A binder for this site on a thiamine-binding protein domain-containing protein from the TACK group had to meet a mixed surface. Charged side chains, which are costly to strip of water, lay among a few hydrophobic ones, where helices, a short loop and a strand came together.

Target sequence: MAKMVVSLSVTPLGTGSTHLSSYVRAATEVLRELGVKYRTAAGFTDIELDDYATLAEILKRIEARLEAMGVKRLDYIIKIDRRMDQELTIEGKIAKVER

Starting nanobody (VHH) sequence: EVQLVESGGGVVQPGGSLRLSCAASGSTSSIVVMYWYRQAAGIERELIATINKDDYESYVDSVKGRFTISRDNSENTMYLQMNSLRAEDTGLYYCAALLSPFDPENKYWGQGTLVTVSS

Structures and outcomes alike were computed, so they are plausible estimates rather than measurements. Numbering is sequential along each chain, and residues belong to the nanobody unless assigned to the target.

Y56Q, in CDR2, was strongly disfavored by the calculation relative to the starting design. The tyrosine had rested against target V36 and K37, and the glutamine variant could not be placed reliably. An amide is probably a poor substitute for a broad ring lying against valine and the carbon chain of lysine.

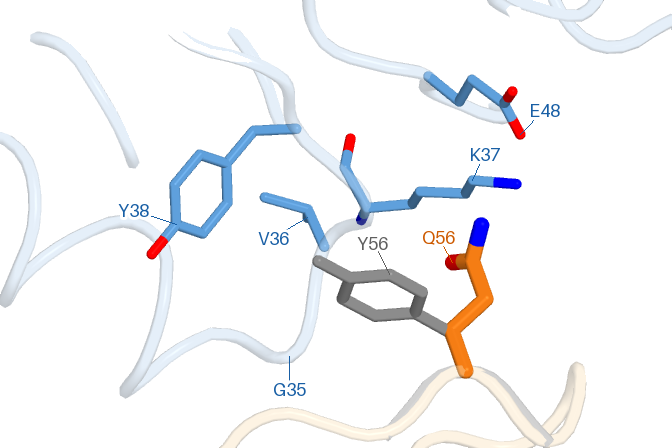
Y56Q laid onto the earlier pose, with the old side chain gray, the new one orange and target residues, including V36, K37 and Y38, blue. The close-ups each come from a single predicted structure, whose polar contacts are dashed; the text counts only contacts that most of the models share.

V33S, in CDR1, underperformed badly in silico. Valine had sat against target G35, where the absence of a side chain lets a partner approach the backbone. With serine the binding geometry became uncertain, suggesting that a small polar group could not supply that close fit.

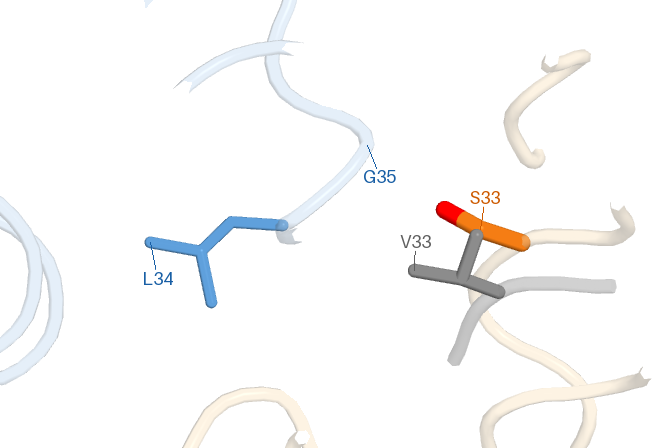
V33S beside target L34 and G35.

For T50E, in CDR2, the predicted effect was strongly negative. Threonine had only grazed target R32. A glutamate might seem a natural partner for that arginine, but no dependable complex emerged, perhaps because it was too long or brought its charge near target E33.

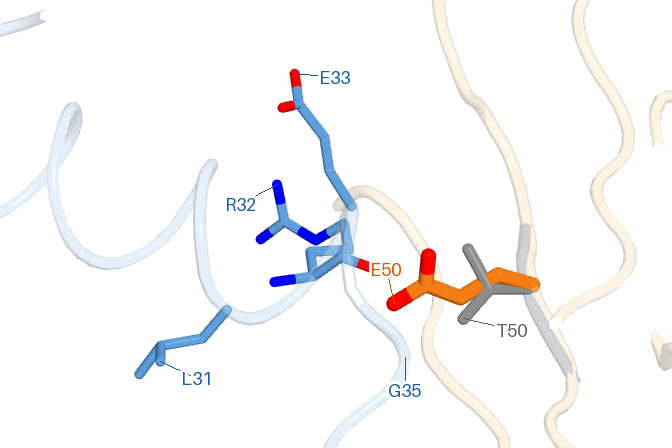
T50E laid onto the earlier pose, near target R32, E33 and G35.

D54L, also in CDR2, was expected to hurt greatly. The aspartate had formed a salt bridge with target K3 while lying near the like-charged target D50. Leucine could offer neither attraction nor repulsion, and the variant had no clear placement. Losing the salt bridge, or putting a hydrophobic group among charges, may have outweighed any relief.

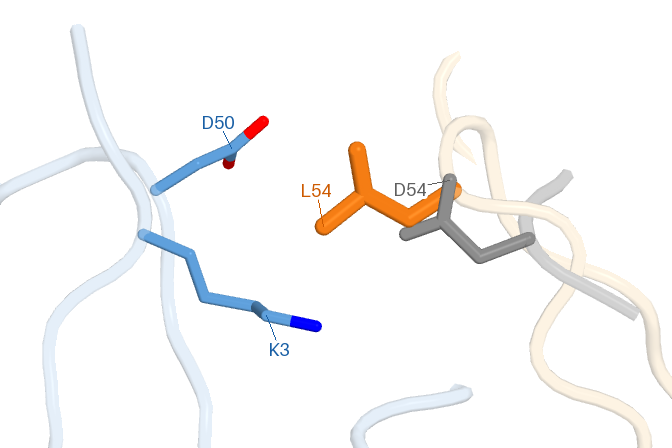
D54L with target K3 and D50.

Y56E was computed to be highly unfavorable. Glutamate could in principle pair with target K37, but it gave up the ring that lay against that lysine and target V36, and no trustworthy pose resulted. Charge apparently could not replace the packing.

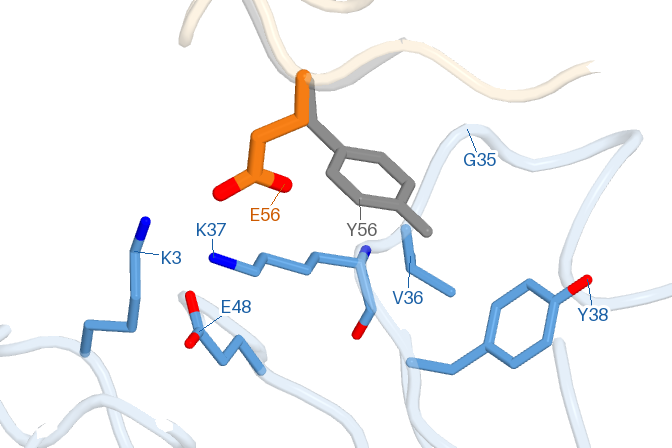
Y56E laid onto the earlier pose, near target V36, K37, Y38 and E48.

P101F, in CDR3, underperformed in silico, leaving the starting design as the running best. Proline had lightly brushed target L34, T54, E57 and R61. The phenylalanine variant was not confidently positioned, so crowding by the large ring was only a possible explanation.

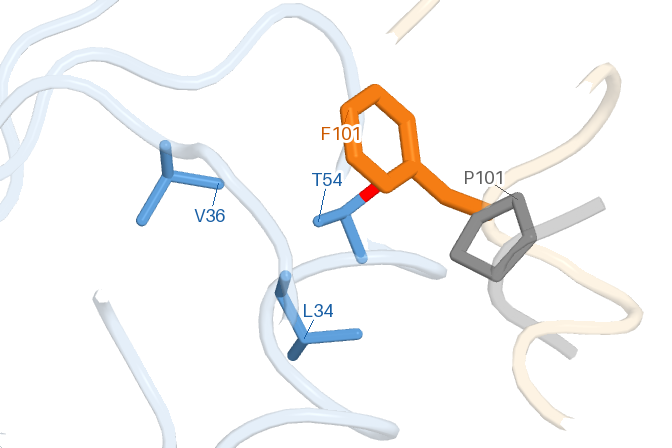
P101F near target L34, V36 and T54.

S58N, in CDR2, outperformed the starting design in silico. Serine had scarcely reached target R32, whereas asparagine lay against it and made hydrogen bonds to both target R32 and Y38. The longer side chain, whose amide can donate and accept hydrogen bonds, seemed to span a gap that serine could not. The mutation was carried forward in the new running best.

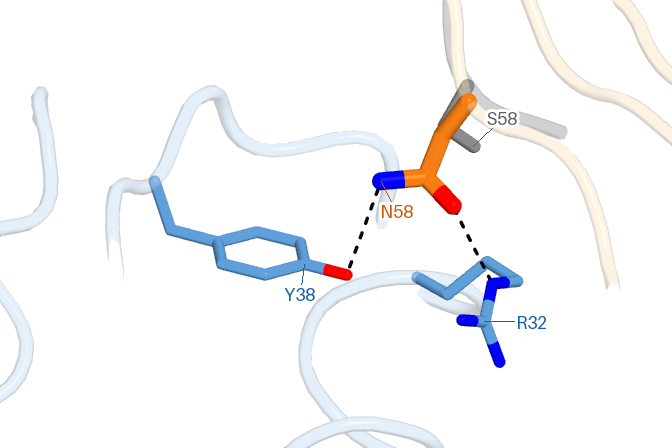
S58N with target R32 and Y38.

Y56L, made on that background, had a strongly negative predicted effect. The ring's contacts with target V36 and K37 gave way to an uncertain complex. Hydrophobic character alone did not appear to replace tyrosine's flat shape and reach.

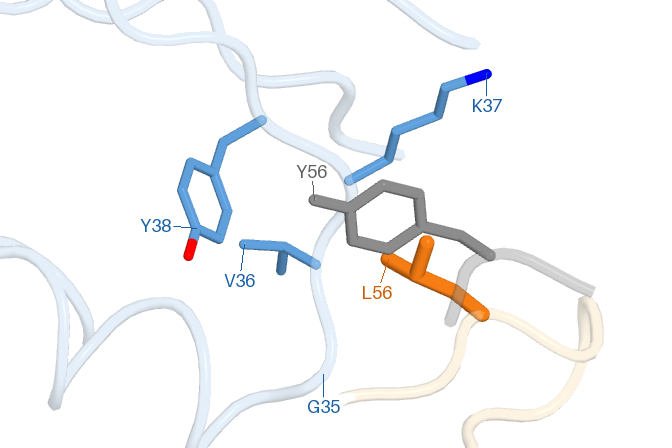
Y56L beside target V36, K37 and Y38.

V33Y was heavily disfavored by the calculation. Where valine had fitted against target G35, tyrosine left the nanobody without a convincing placement. Since serine had also fared poorly, the position probably needed a nonpolar group of limited size.

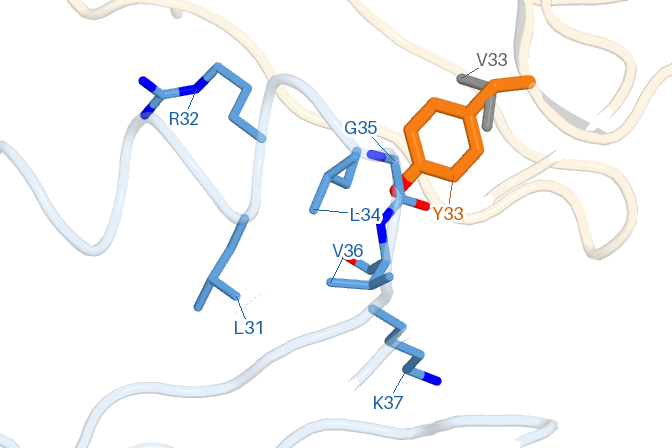
V33Y laid onto the earlier pose, near target L34, G35 and V36.

N52D, in CDR2, was computed to be very unfavorable. Asparagine had made a hydrogen bond to the backbone of target G35, and the aspartate variant yielded no reliable pose. The two side chains have nearly the same shape, so the likely cause was the loss of a hydrogen bond donor or the burial of a charge.

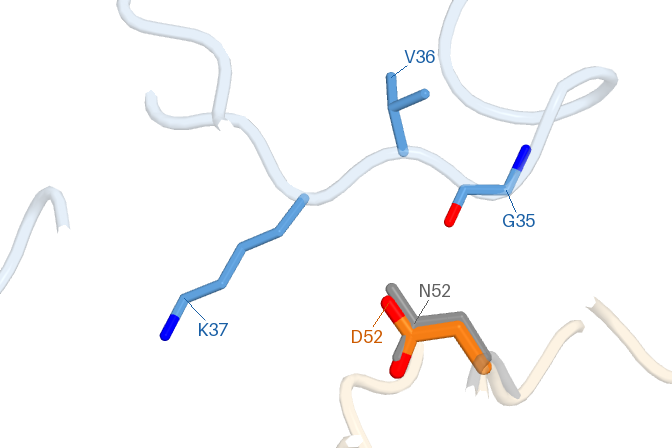
N52D laid onto the earlier pose, beside target G35, V36 and K37.

V33I was expected to hurt, though not severely. Isoleucine leaned on target L34 instead of target G35. One extra carbon may have been enough to disturb the close approach to the loop backbone.

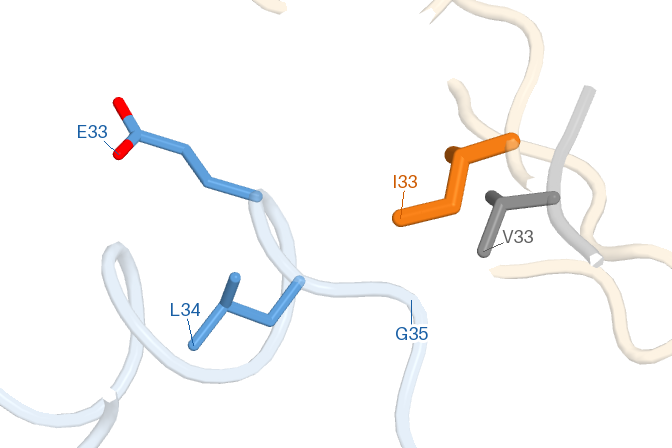
V33I with target E33, L34 and G35.

P101I was favored by the calculation and joined S58N in the running best. Proline had only skimmed target T54 and E57, while isoleucine settled against target T54. A branched aliphatic group plausibly suited the threonine's methyl group without needing as much room as phenylalanine.

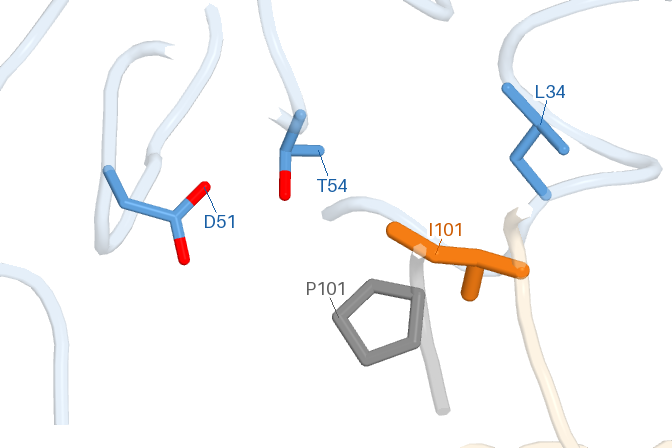
P101I near target L34, D51 and T54.

N58W underperformed the updated running best in silico. Tryptophan still touched target R32 but lost the hydrogen bonds to target R32 and Y38. Elsewhere, a hydrogen bond from Y56 to the backbone of target Y38 disappeared, framework V60 lost contact with target R32, and D54 came near the like charge of target D50. The bulky ring seemed to unsettle the whole patch.

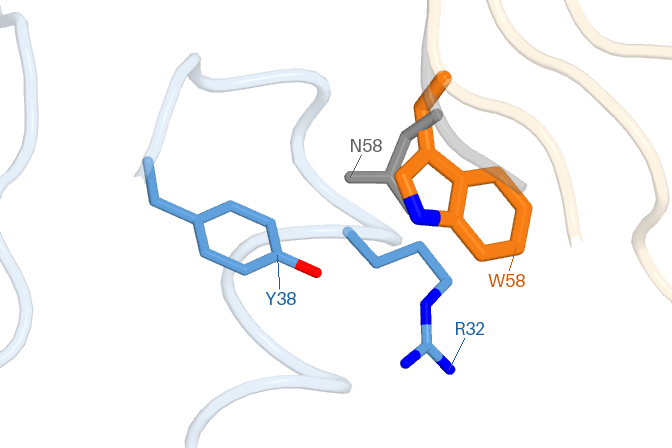
N58W with target R32 and Y38.

F102V, in CDR3, was computed to be about neutral and was not retained. Phenylalanine had covered target A53, T54 and E57, of which valine reached only the alanine. Meanwhile K53 gained a salt bridge with target D50 and I101 met target L34, although D54 also approached target D50. These shifts may have roughly balanced the lost packing.

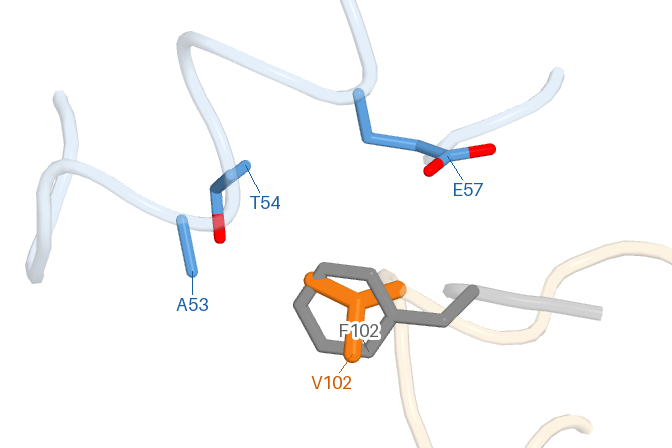
F102V beside target A53, T54 and E57.

For K107L, in CDR3, the predicted effect was negative. Lysine had formed a salt bridge with target E33, and leucine found no lasting contact. The salt bridge from E105 to target R61 and the contact of P104 with target L34 also vanished. The shifts at K53, D54 and I101 seen with F102V recurred, but apparently could not offset a less well anchored CDR3.

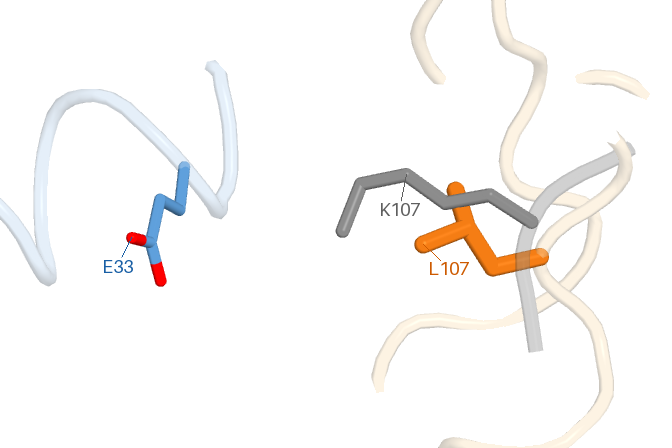
K107L with target E33.

V33L underperformed by a wide margin in silico. Leucine kept valine's contact with target G35 and added target L34, while K53 paired with target D50 and D54 drew near that same acid. These contacts did not explain so large a loss, although it fitted the poor showing of other larger residues here.

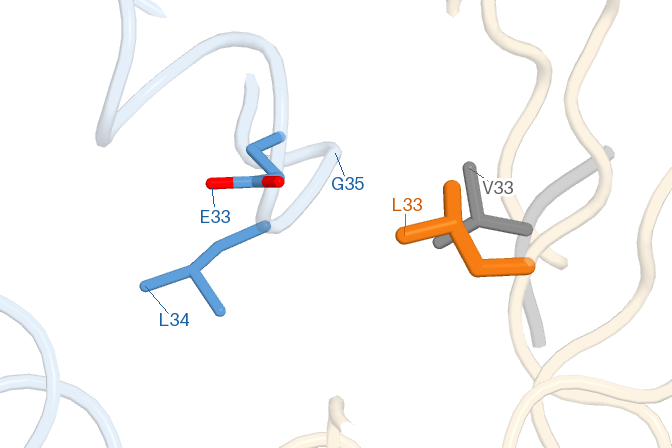
V33L near target E33, L34 and G35.

Y56L, tried again with P101I present, remained strongly disfavored by the calculation. This time the contacts could be read: leucine touched target K37 but lost target V36 and the hydrogen bond to the backbone of target Y38. N58 also lost both its hydrogen bonds, and framework L47 parted from target R32. Tyrosine therefore seemed to help hold its neighbors in register.

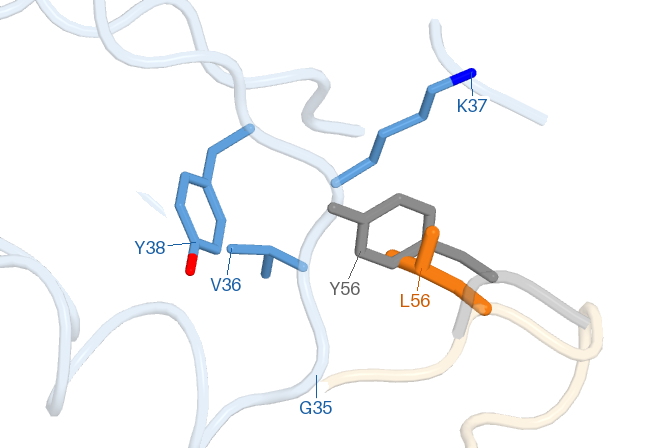
Y56L with target G35, V36, K37 and Y38.

P104L, in CDR3, was expected to help and entered the running best. Leucine kept proline's contacts with target L34 and R61 and extended to target E33. T50 now lay against target R32 and K107 against target E33, while F102 left target T54. The longer side chain probably covered the target leucine and the carbon portions of its charged neighbors more fully.

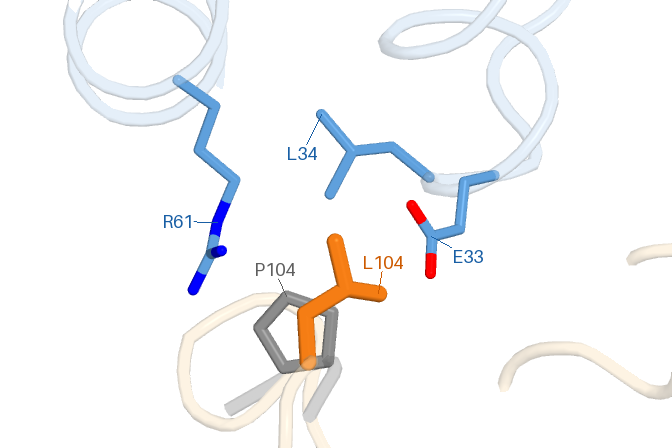
P104L beside target E33, L34 and R61.

S100N, in CDR3, made no appreciable difference in silico and was not kept. Neither serine nor asparagine held a persistent contact with the target, which probably accounted for the indifference.

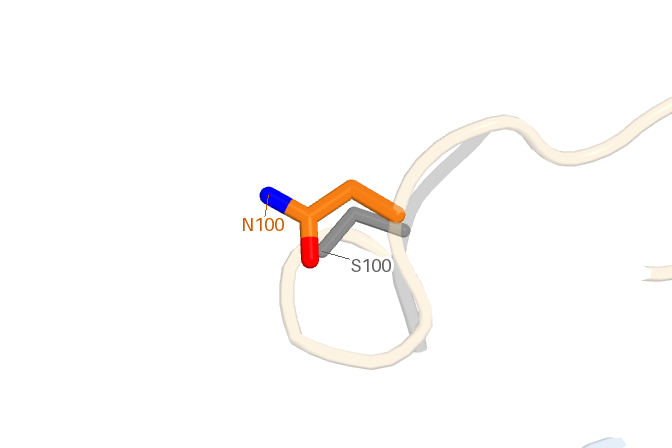
S100N, with no target residue close enough to be drawn.

The best design overall combined S58N, P101I and P104L. It far outperformed the starting design in silico, and its interface was predicted with confidence.

Final sequence: EVQLVESGGGVVQPGGSLRLSCAASGSTSSIVVMYWYRQAAGIERELIATINKDDYENYVDSVKGRFTISRDNSENTMYLQMNSLRAEDTGLYYCAALLSIFDLENKYWGQGTLVTVSS

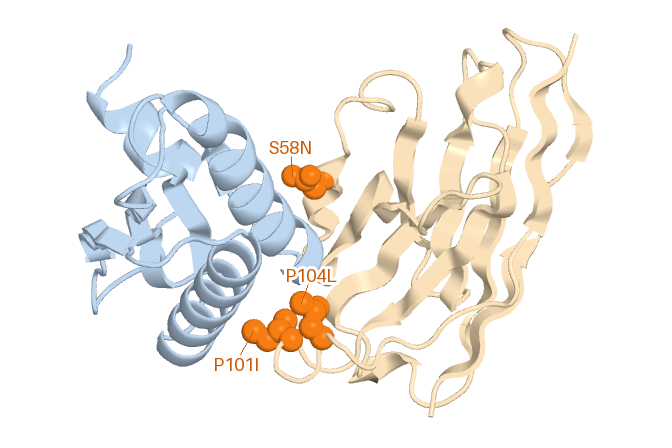
The whole final complex, with the target pale blue, the nanobody pale orange and the side chains that differ from the start as orange spheres.

The predictions favored a binder that fitted closely around the target stretch from R32 to Y38. Y35, N52 and Y56 made hydrogen bonds to the backbone of target E33, G35 and Y38, respectively. Position 33 did best with a compact valine against target G35, position 52 with a neutral amide, and position 56 with a tyrosine ring across target V36 and K37. At position 58, asparagine linked target R32 and Y38, while L47, T50 and V60 surrounded the arginine.

In CDR3, the calculation preferred medium-sized aliphatic side chains, with I101 against target T54 and L104 against target E33, L34 and R61, alongside salt bridges from K107 to target E33 and from E105 to target R61. Positions 100 and 102 each tolerated the one mutation tried. The predictions argued against shrinking or enlarging V33, replacing the ring of Y56, placing acids at 50 or 52, putting large aromatics at 58 or 101, and exchanging the charge of D54 or K107 for leucine.